# Tuning a minibinder against a Hymenobacter nucleotidyltransferase family protein

The starting design is an 82-residue minibinder that rests its second and third helices against a largely helical patch of the target, a nucleotidyltransferase family protein from Hymenobacter. All structures and binding effects here come from computation, with nothing measured.

Target sequence: MSPEHEQLYRRTLHALVEAGLEFCVIGSLALRWQCPTLAHWPAHDCDLLVPFDVAQLNRLVQLLQATGWELTLWQKPVPVPLTEAQLRGKYYLRARWQGAILDLSYENAFMRWEEFAPERHWQAGLPLASVPHLLYQCIRRNTPADREILRLCQAAGEASS

Starting binder: EEEEEEEEEEEEEDLKDYVDKALDLLDKIKKTFGIGTSPFFKRIEEKLRKYRDKGSDDDDDDEVEEVKAQYALLKLILKMLR

Predicted structure:
Amino acid sequence: MSPEHEQLYRRTLHALVEAGLEFCVIGSLALRWQCPTLAHWPAHDCDLLVPFDVAQLNRLVQLLQATGWELTLWQKPVPVPLTEAQLRGKYYLRARWQGAILDLSYENAFMRWEEFAPERHWQAGLPLASVPHLLYQCIRRNTPADREILRLCQAAGEASS
Amino acid sequence: EEEEEEEEEEEEEDLKDYVDKALDLLDKIKKTFGIGTSPFFKRIEEKLRKYRDKGSDDDDDDEVEEVKAQYALLKLILKMLR
Repeated sequence: MSPEHEQLYRRTLHALVEAGLEFCVIGSLALRWQCPTLAHWPAHDCDLLVPFDVAQLNRLVQLLQATGWELTLWQKPVPVPLTEAQLRGKYYLRARWQGAILDLSYENAFMRWEEFAPERHWQAGLPLASVPHLLYQCIRRNTPADREILRLCQAAGEASS
Repeated sequence: EEEEEEEEEEEEEDLKDYVDKALDLLDKIKKTFGIGTSPFFKRIEEKLRKYRDKGSDDDDDDEVEEVKAQYALLKLILKMLR
């Protein structure tokens, strides 16, 4: 991840917080920001968990578009305004800006907003999903990247003992 | 507090053995790090106790996968917190 993209993500996320929008940062970036062991993890994208709330999703889209992000829903330009029928079964919105990718996951079988939100960890003014929640998702999802994250965390624990 | 030996991972254990091991790990984590108020860990404990009380006669694959994932998580967390 370039320093420029990391700064772009942070500025965008602070704007979302200032606008009163509900989210938490998930994925490898949230782990990178919380876990010293993962400080060098090459996170490329910024992933957010957001509530499935049509009014809030429309506010998110409006703010992101106003700041320069190009949004898609399932590879097509995002409809404005979004309806529940358009959103259901599509899982996430994707925002792009010059190679940076910001995903808004509103529908996920493994991550429910109601479970993640109460345990959000606020760090430097940004709401991050808790490390136990994030590691559990790595275990359940089990992608090659997830396995490497888990391997690094396990190796660090063994080394420190 | 330091664990003297890592818990040996046993192959081909039934669901009940995974549940008992997971509850033991959860108890160790709670005593060592004081996480008794976390809704996440409380929910894991509640699910594990329900599975233990039901026995292992239920062949629900989703329940087996959930317990194995919870056990794996608790093992990792304990190692990371040492």

On binder helix 2, F40 lies against target P132, H133 and Y136, with F41 also on P132. Binder S38 and the backbone of F40 hydrogen-bond to target E119, while binder R43 pairs with target E115. Helix 3 lays A69, Q70, A72, L73, L76, I77 and M80 across a surface formed by target P132, L135, Y136, I139, C153 and Q154.

Each round modifies the template, meaning the best design so far. Substitutions always refer to the binder.

## Round 1: R43E, A69I, L73M

R43 forms a salt bridge with target E115, though it also sits near the like-charged target R112. A69 touches target Y136, and L73 nestles against L135, Y136 and I139. With the template as the baseline, this trio sharply lowers predicted affinity.

The variant cannot be placed reliably. E43 would face a like charge, and the other substitutions reshape closely fitted side chains, so any of them could be responsible.

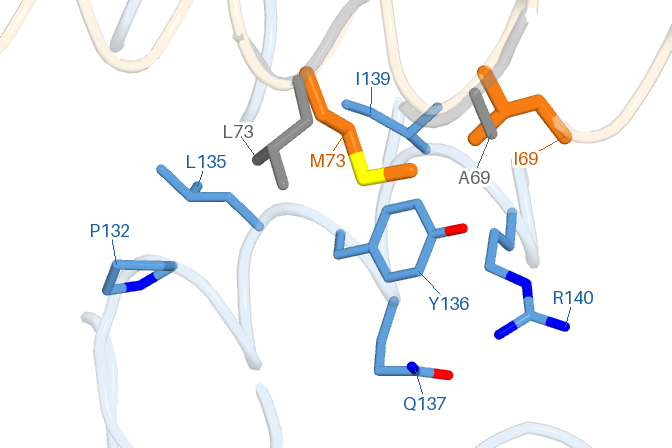
L73M and A69I overlaid on the earlier pose near target L135, Y136 and I139, with old side chains gray, new ones orange and target residues blue. Only one of the repeated predictions is pictured each time, with dashes for its possible hydrogen bonds; the text counts only contacts that most of the models share.

## Round 2: A72Y, L73V

A72 meets target I139, right beside the L73 contact. The binder bearing both substitutions is predicted to stick far worse than the template.

No dependable binding mode emerges. Tyrosine may crowd I139, while the shorter valine may fail to reach as deep as leucine.

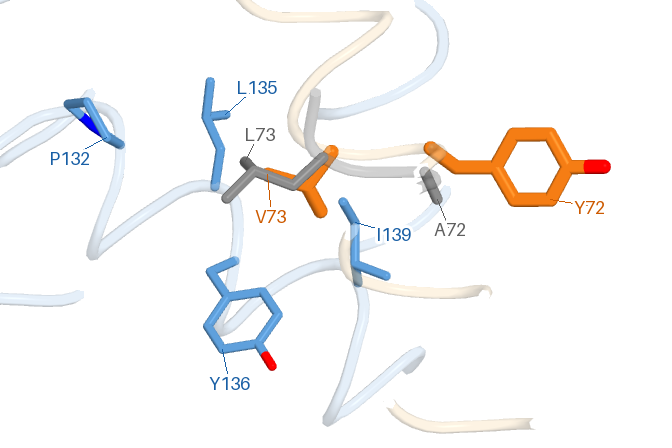
L73V and A72Y overlaid on the earlier pose, with target P132, L135, Y136 and I139.

## Round 3: L73Y, R82Q

L73 sits in the middle of the hydrophobic patch, and the terminal R82 only grazes target S160. With these substitutions, the modelled hold loosens greatly.

The pose is uncertain. I suspect the bulky, hydroxyl-bearing tyrosine in a leucine-sized space, though the pair is not separated here.

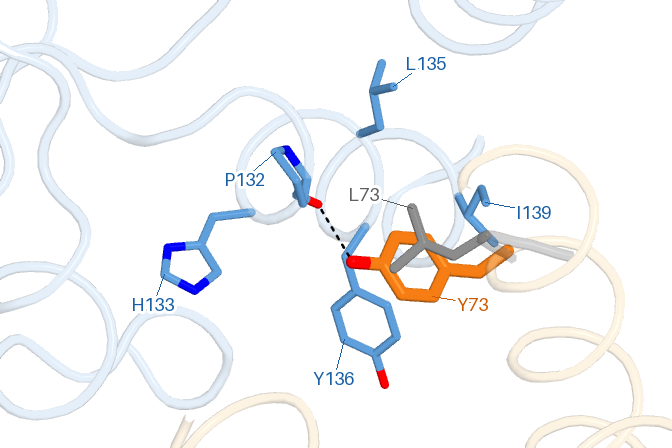
L73Y among target P132, H133, L135, Y136 and I139.

## Round 4: E6W, F41N, A72L

E6 lies near the similarly negative target E158, F41 covers target P132, and A72 touches I139. Relative to the template, predicted affinity drops steeply.

There is no trustworthy pose to inspect. Asparagine gives up an aromatic face suited to a proline ring, and leucine may be too large at 72. Either could outweigh any relief of charge repulsion.

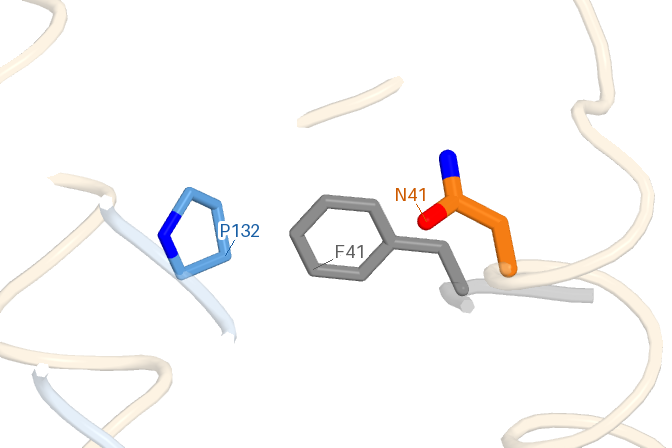
F41N overlaid on the earlier pose beside target P132.

## Round 5: I77L

I77 rests against target P132. The binder bearing I77L is predicted to stick better than the template, and it becomes the new template.

L77 keeps the P132 contact, while binder L76 loses its contact with target L135. The contacts alone don't explain the gain. Leucine generally suits a helix better than beta-branched isoleucine, which may help.

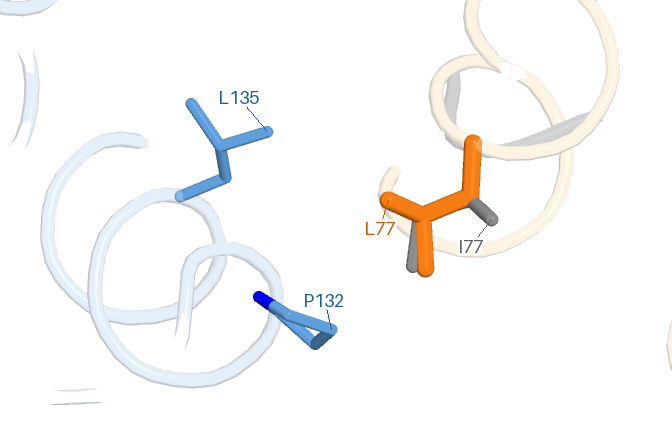
I77L next to target P132 and L135.

## Round 6: I35F

I35 sits in the loop before helix 2, with no lasting target contact. With I35F, the computed hold is essentially unchanged.

Phenylalanine finds no partner on the target either, so the template keeps isoleucine.

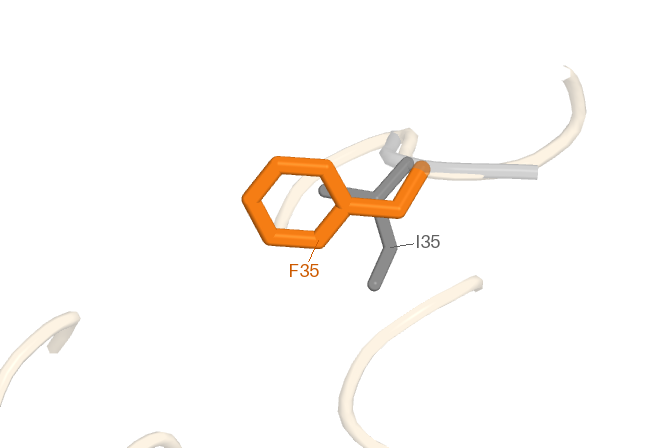
I35F, with no target residue near enough to show.

## Round 7: F40H, F41Y

F40 spans target P132, H133 and Y136 and bonds to E119 through its backbone, while F41 shares P132. Against the template, the pair greatly lowers predicted affinity.

The prediction settles on no clear arrangement. Both replacements remain aromatic but add polar atoms, which may be costly to bury here.

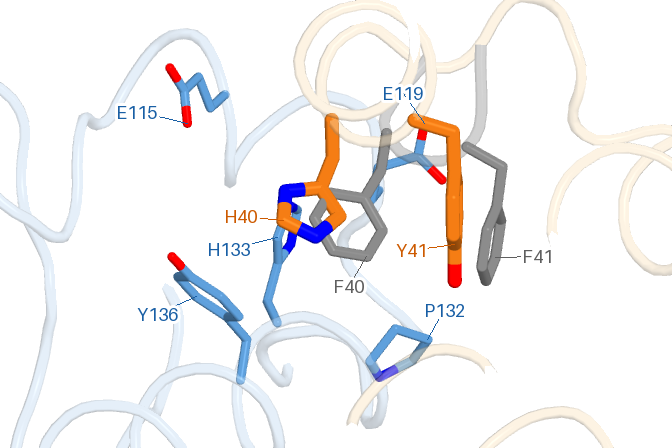
F40H and F41Y with target E115, E119, P132, H133 and Y136.

## Round 8: E1P

E1 begins the acidic N-terminal tail and makes no steady contact with the target. The E1P binder is expected to stick about as well as the template.

Proline stays unengaged too, and the substitution is not kept in this round.

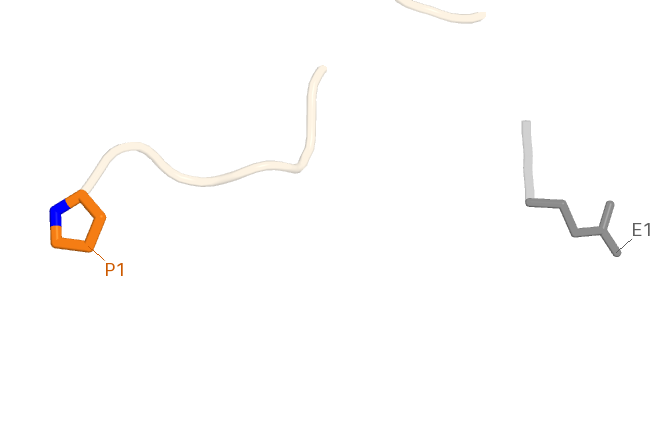
E1P, with the old binder overlaid on the new pose and no target residue in range.

## Round 9: E3F

E3 is another tail residue without a regular partner on the target. With E3F, the modelled hold stays about where it was.

The ring makes no persistent contact, probably because nothing positions the tail against the target. The template stands.

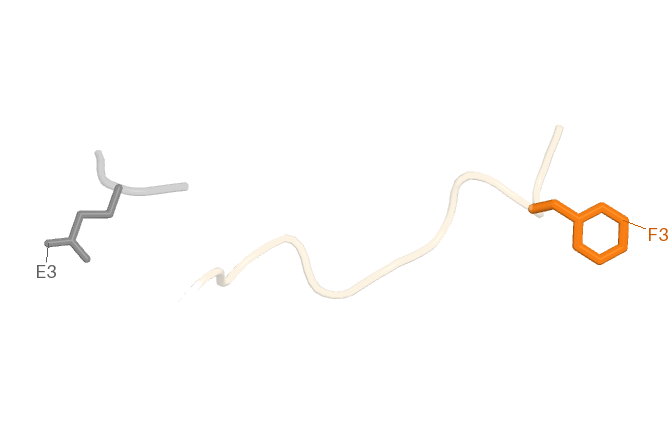
E3F, with the old binder overlaid on the new pose and no target residue nearby.

## Round 10: R43K

R43 supplies the salt bridge to target E115. R43K keeps predicted affinity near the template's baseline.

Lysine forms the same bridge, suggesting that either positive side chain serves. Arginine stays in the template.

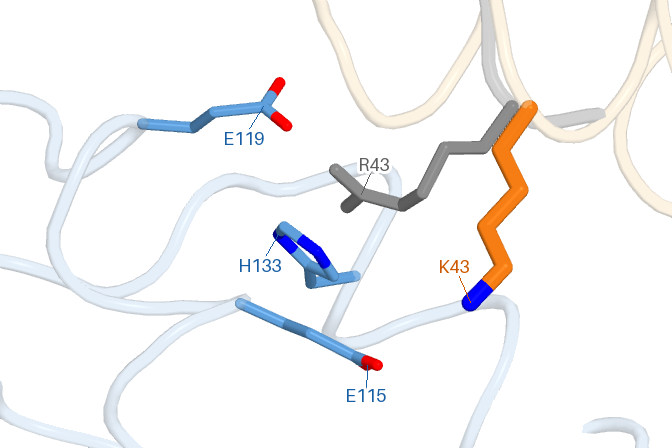
R43K with target E115, E119 and H133.

## Round 11: L73S

L73 fills the space between target L135, Y136 and I139. The binder bearing L73S is predicted to stick far worse than the template.

Serine retains only Y136, and the binder shifts. S38 and the F40 backbone lose their hydrogen bonds to target E119, and P39 loses its contact there. S38 now leans on E119 and bonds to target H133, while F40 picks up E115. This lone substitution suggests that leucine's nonpolar bulk keeps the whole interface in register.

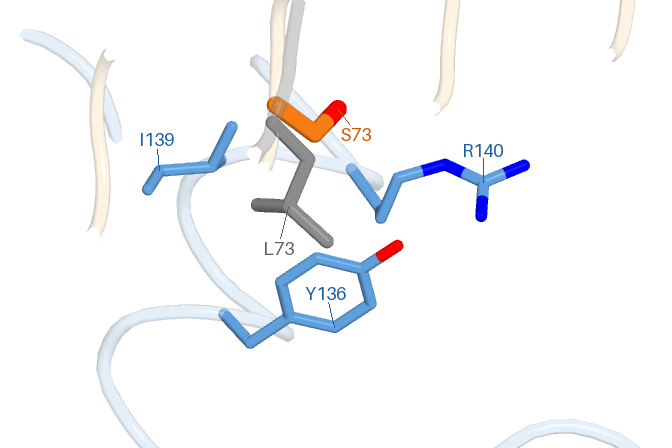
L73S, with the old binder overlaid on the new pose, near target Y136, I139 and R140.

## Round 12: F41Y, E66M, K79A

F41 contacts target P132, E66 just brushes Y136, and K79 forms a salt bridge with target E158 in the template. With these substitutions, the computed hold loosens greatly.

Y41 still meets P132 and M66 remains marginal, while A79 merely skims target Q154 and G157. The lost bridge is the most visible change, but the tyrosine hydroxyl could also be costly.

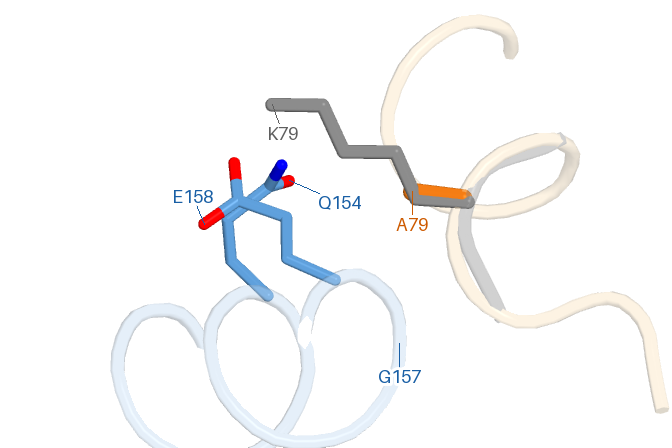
K79A beside target Q154, G157 and E158.

## Round 13: E4D, D62E, R82Q

Neither E4 in the tail nor D62 on helix 3 has a steady target contact, and R82 grazes target S160. Compared with the template, this set raises predicted affinity, and all three are carried forward.

D4 and E62 remain unengaged, while Q82 makes a backbone hydrogen bond with S160. That bond may help, as may glutamate's greater helix preference at 62, but neither is isolated. The result also points toward L73Y as the trouble in round 3.

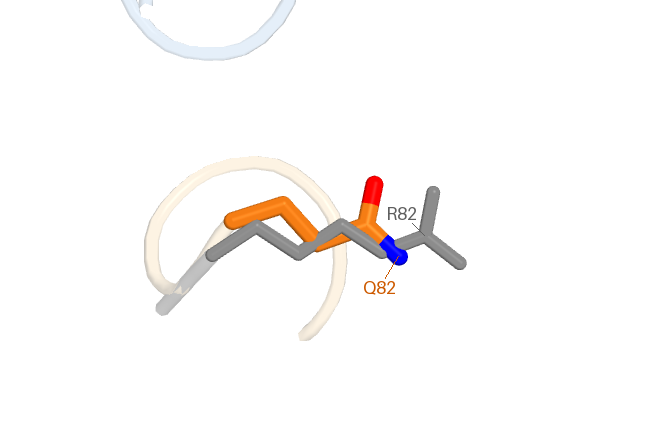
R82Q, with no target residue close enough to draw.

## Round 14: F40W, L77I, M80L

F40 lies on target P132, H133 and Y136, L77 on P132, and M80 on L135 and C153. The binder bearing these substitutions is expected to stick far worse than the template.

Its placement is unreliable. L77I undoes an earlier predicted gain, tryptophan may be oversized, and leucine lacks methionine's flexible reach. Their shares cannot be separated.

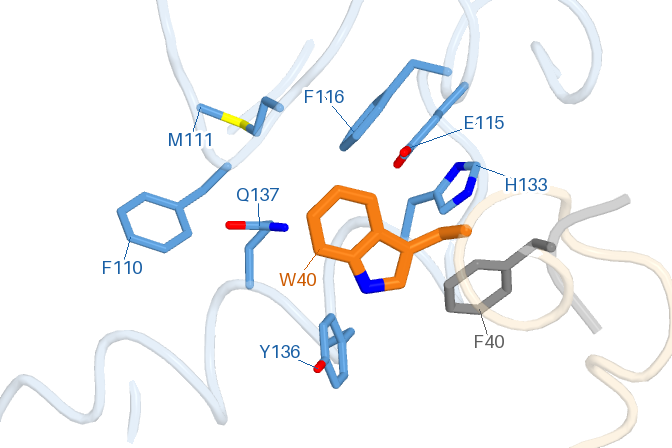
F40W among target residues including E115, F116, H133 and Y136.

## Round 15: F41Y, L76F

F41 sits against target P132, and L76 against C153 and Q154. With this pair, the modelled hold becomes much looser.

No convincing complex results. Phenylalanine may crowd the target helix. F41Y has also now appeared in three poorly scoring variants, though never alone.

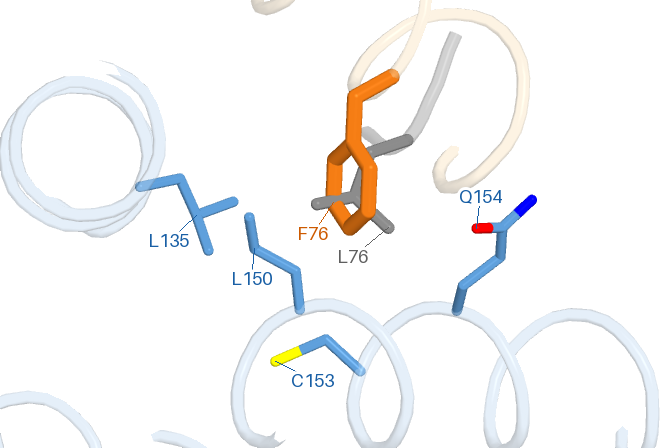
L76F with target L135, L150, C153 and Q154.

## Round 16: A72K, L76A

A72 touches target I139, while L76 reaches C153 and Q154. Taking the template as baseline, the pair lowers predicted affinity.

K72 has no stable contact, and A76 meets I139 instead as the binder moves. Binder P39 and F40 slide toward target E115, with F40 also reaching F116. Both lose their links to E119, and F40 leaves P132. Removing leucine's bulk and putting a charge beside a nonpolar residue could each encourage this slip.

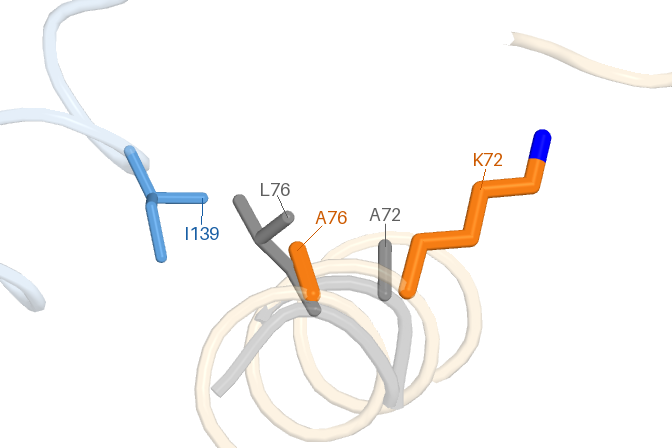
L76A and A72K, with the old binder overlaid on the new pose, near target I139.

## Round 17: E1P, I29L

Neither E1 nor I29, on helix 1, is in regular contact with the target. The binder bearing both substitutions is predicted to stick better than the template, which it replaces.

Neither new residue engages the target, so contacts offer no explanation. E1P alone was neutral on an earlier template, hinting that L29 helps helix 1 fold or pack, but I29L is not tested by itself.

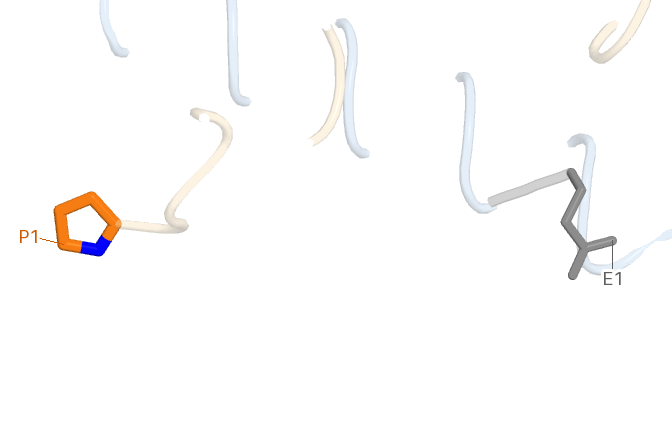
E1P, with the old binder overlaid on the new pose and no target residue within range.

## Round 18: E2T, R43K, K75R

R43 pairs with target E115, whereas E2 and K75 have no consistent target partners. With these substitutions, the computed hold is about the same.

K43 preserves the bridge, T2 and R75 stay unengaged, and binder A69 loses contact with target Y136. None of the substitutions is kept.

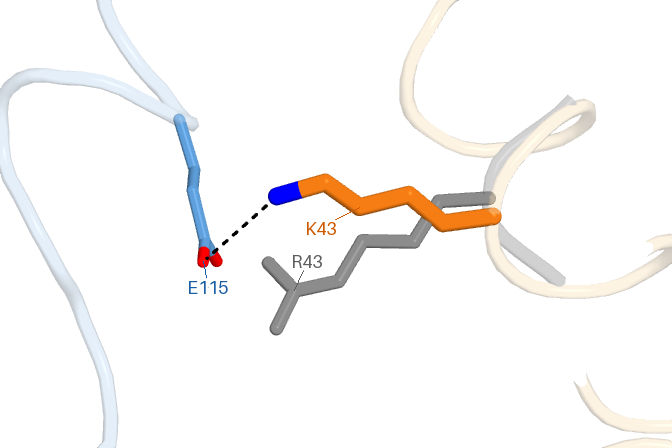
R43K beside target E115.

## The resulting design

The best design overall comes from round 17 and carries E1P, E4D, I29L, D62E, I77L and R82Q.

Final binder: PEEDEEEEEEEEEDLKDYVDKALDLLDKLKKTFGIGTSPFFKRIEEKLRKYRDKGSDDDDDEEVEEVKAQYALLKLLLKMLQ

It is predicted to bind far better than the start, with a confidently modelled interface. The original core contacts largely persist, although the Q82 bond to target S160 is not among the final contacts.

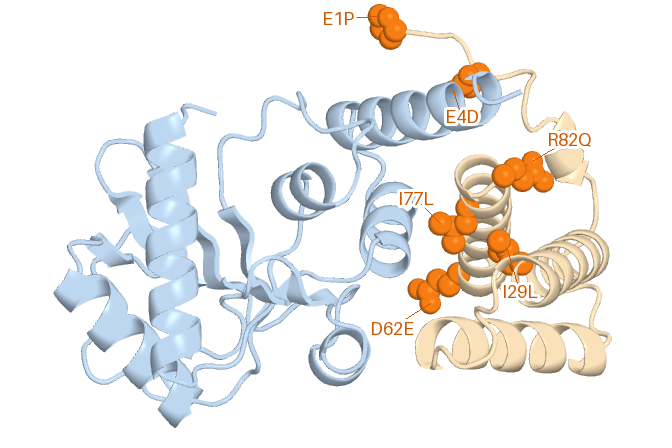
The final complex, with the target pale blue, the binder pale orange and side chains that differ from the start as orange spheres.

## What this target wants from a binder

The predictions favor a closely fitted nonpolar face over target P132, L135, Y136, I139 and C153. Binder L73 is the best-supported anchor, since serine alone shifts the pose and every variant replacing it fares far worse. Leucine is also preferred to isoleucine at 77. Keep phenylalanine at 40 and 41, alanine at 69 and 72, leucine at 76 and methionine at 80, bearing in mind that these were only changed in combinations.

Around that core, the favored designs keep S38 and the F40 backbone bonded to target E119. They offer arginine or lysine at 43 for target E115, and lysine at 79 for target E158.

Avoid adding polar groups to the core, markedly resizing its side chains, or removing those positive charges. Aromatics at 3 or 35 bring no predicted benefit, while mild changes away from the core, such as the sets containing I29L and D62E, can accompany predicted gains.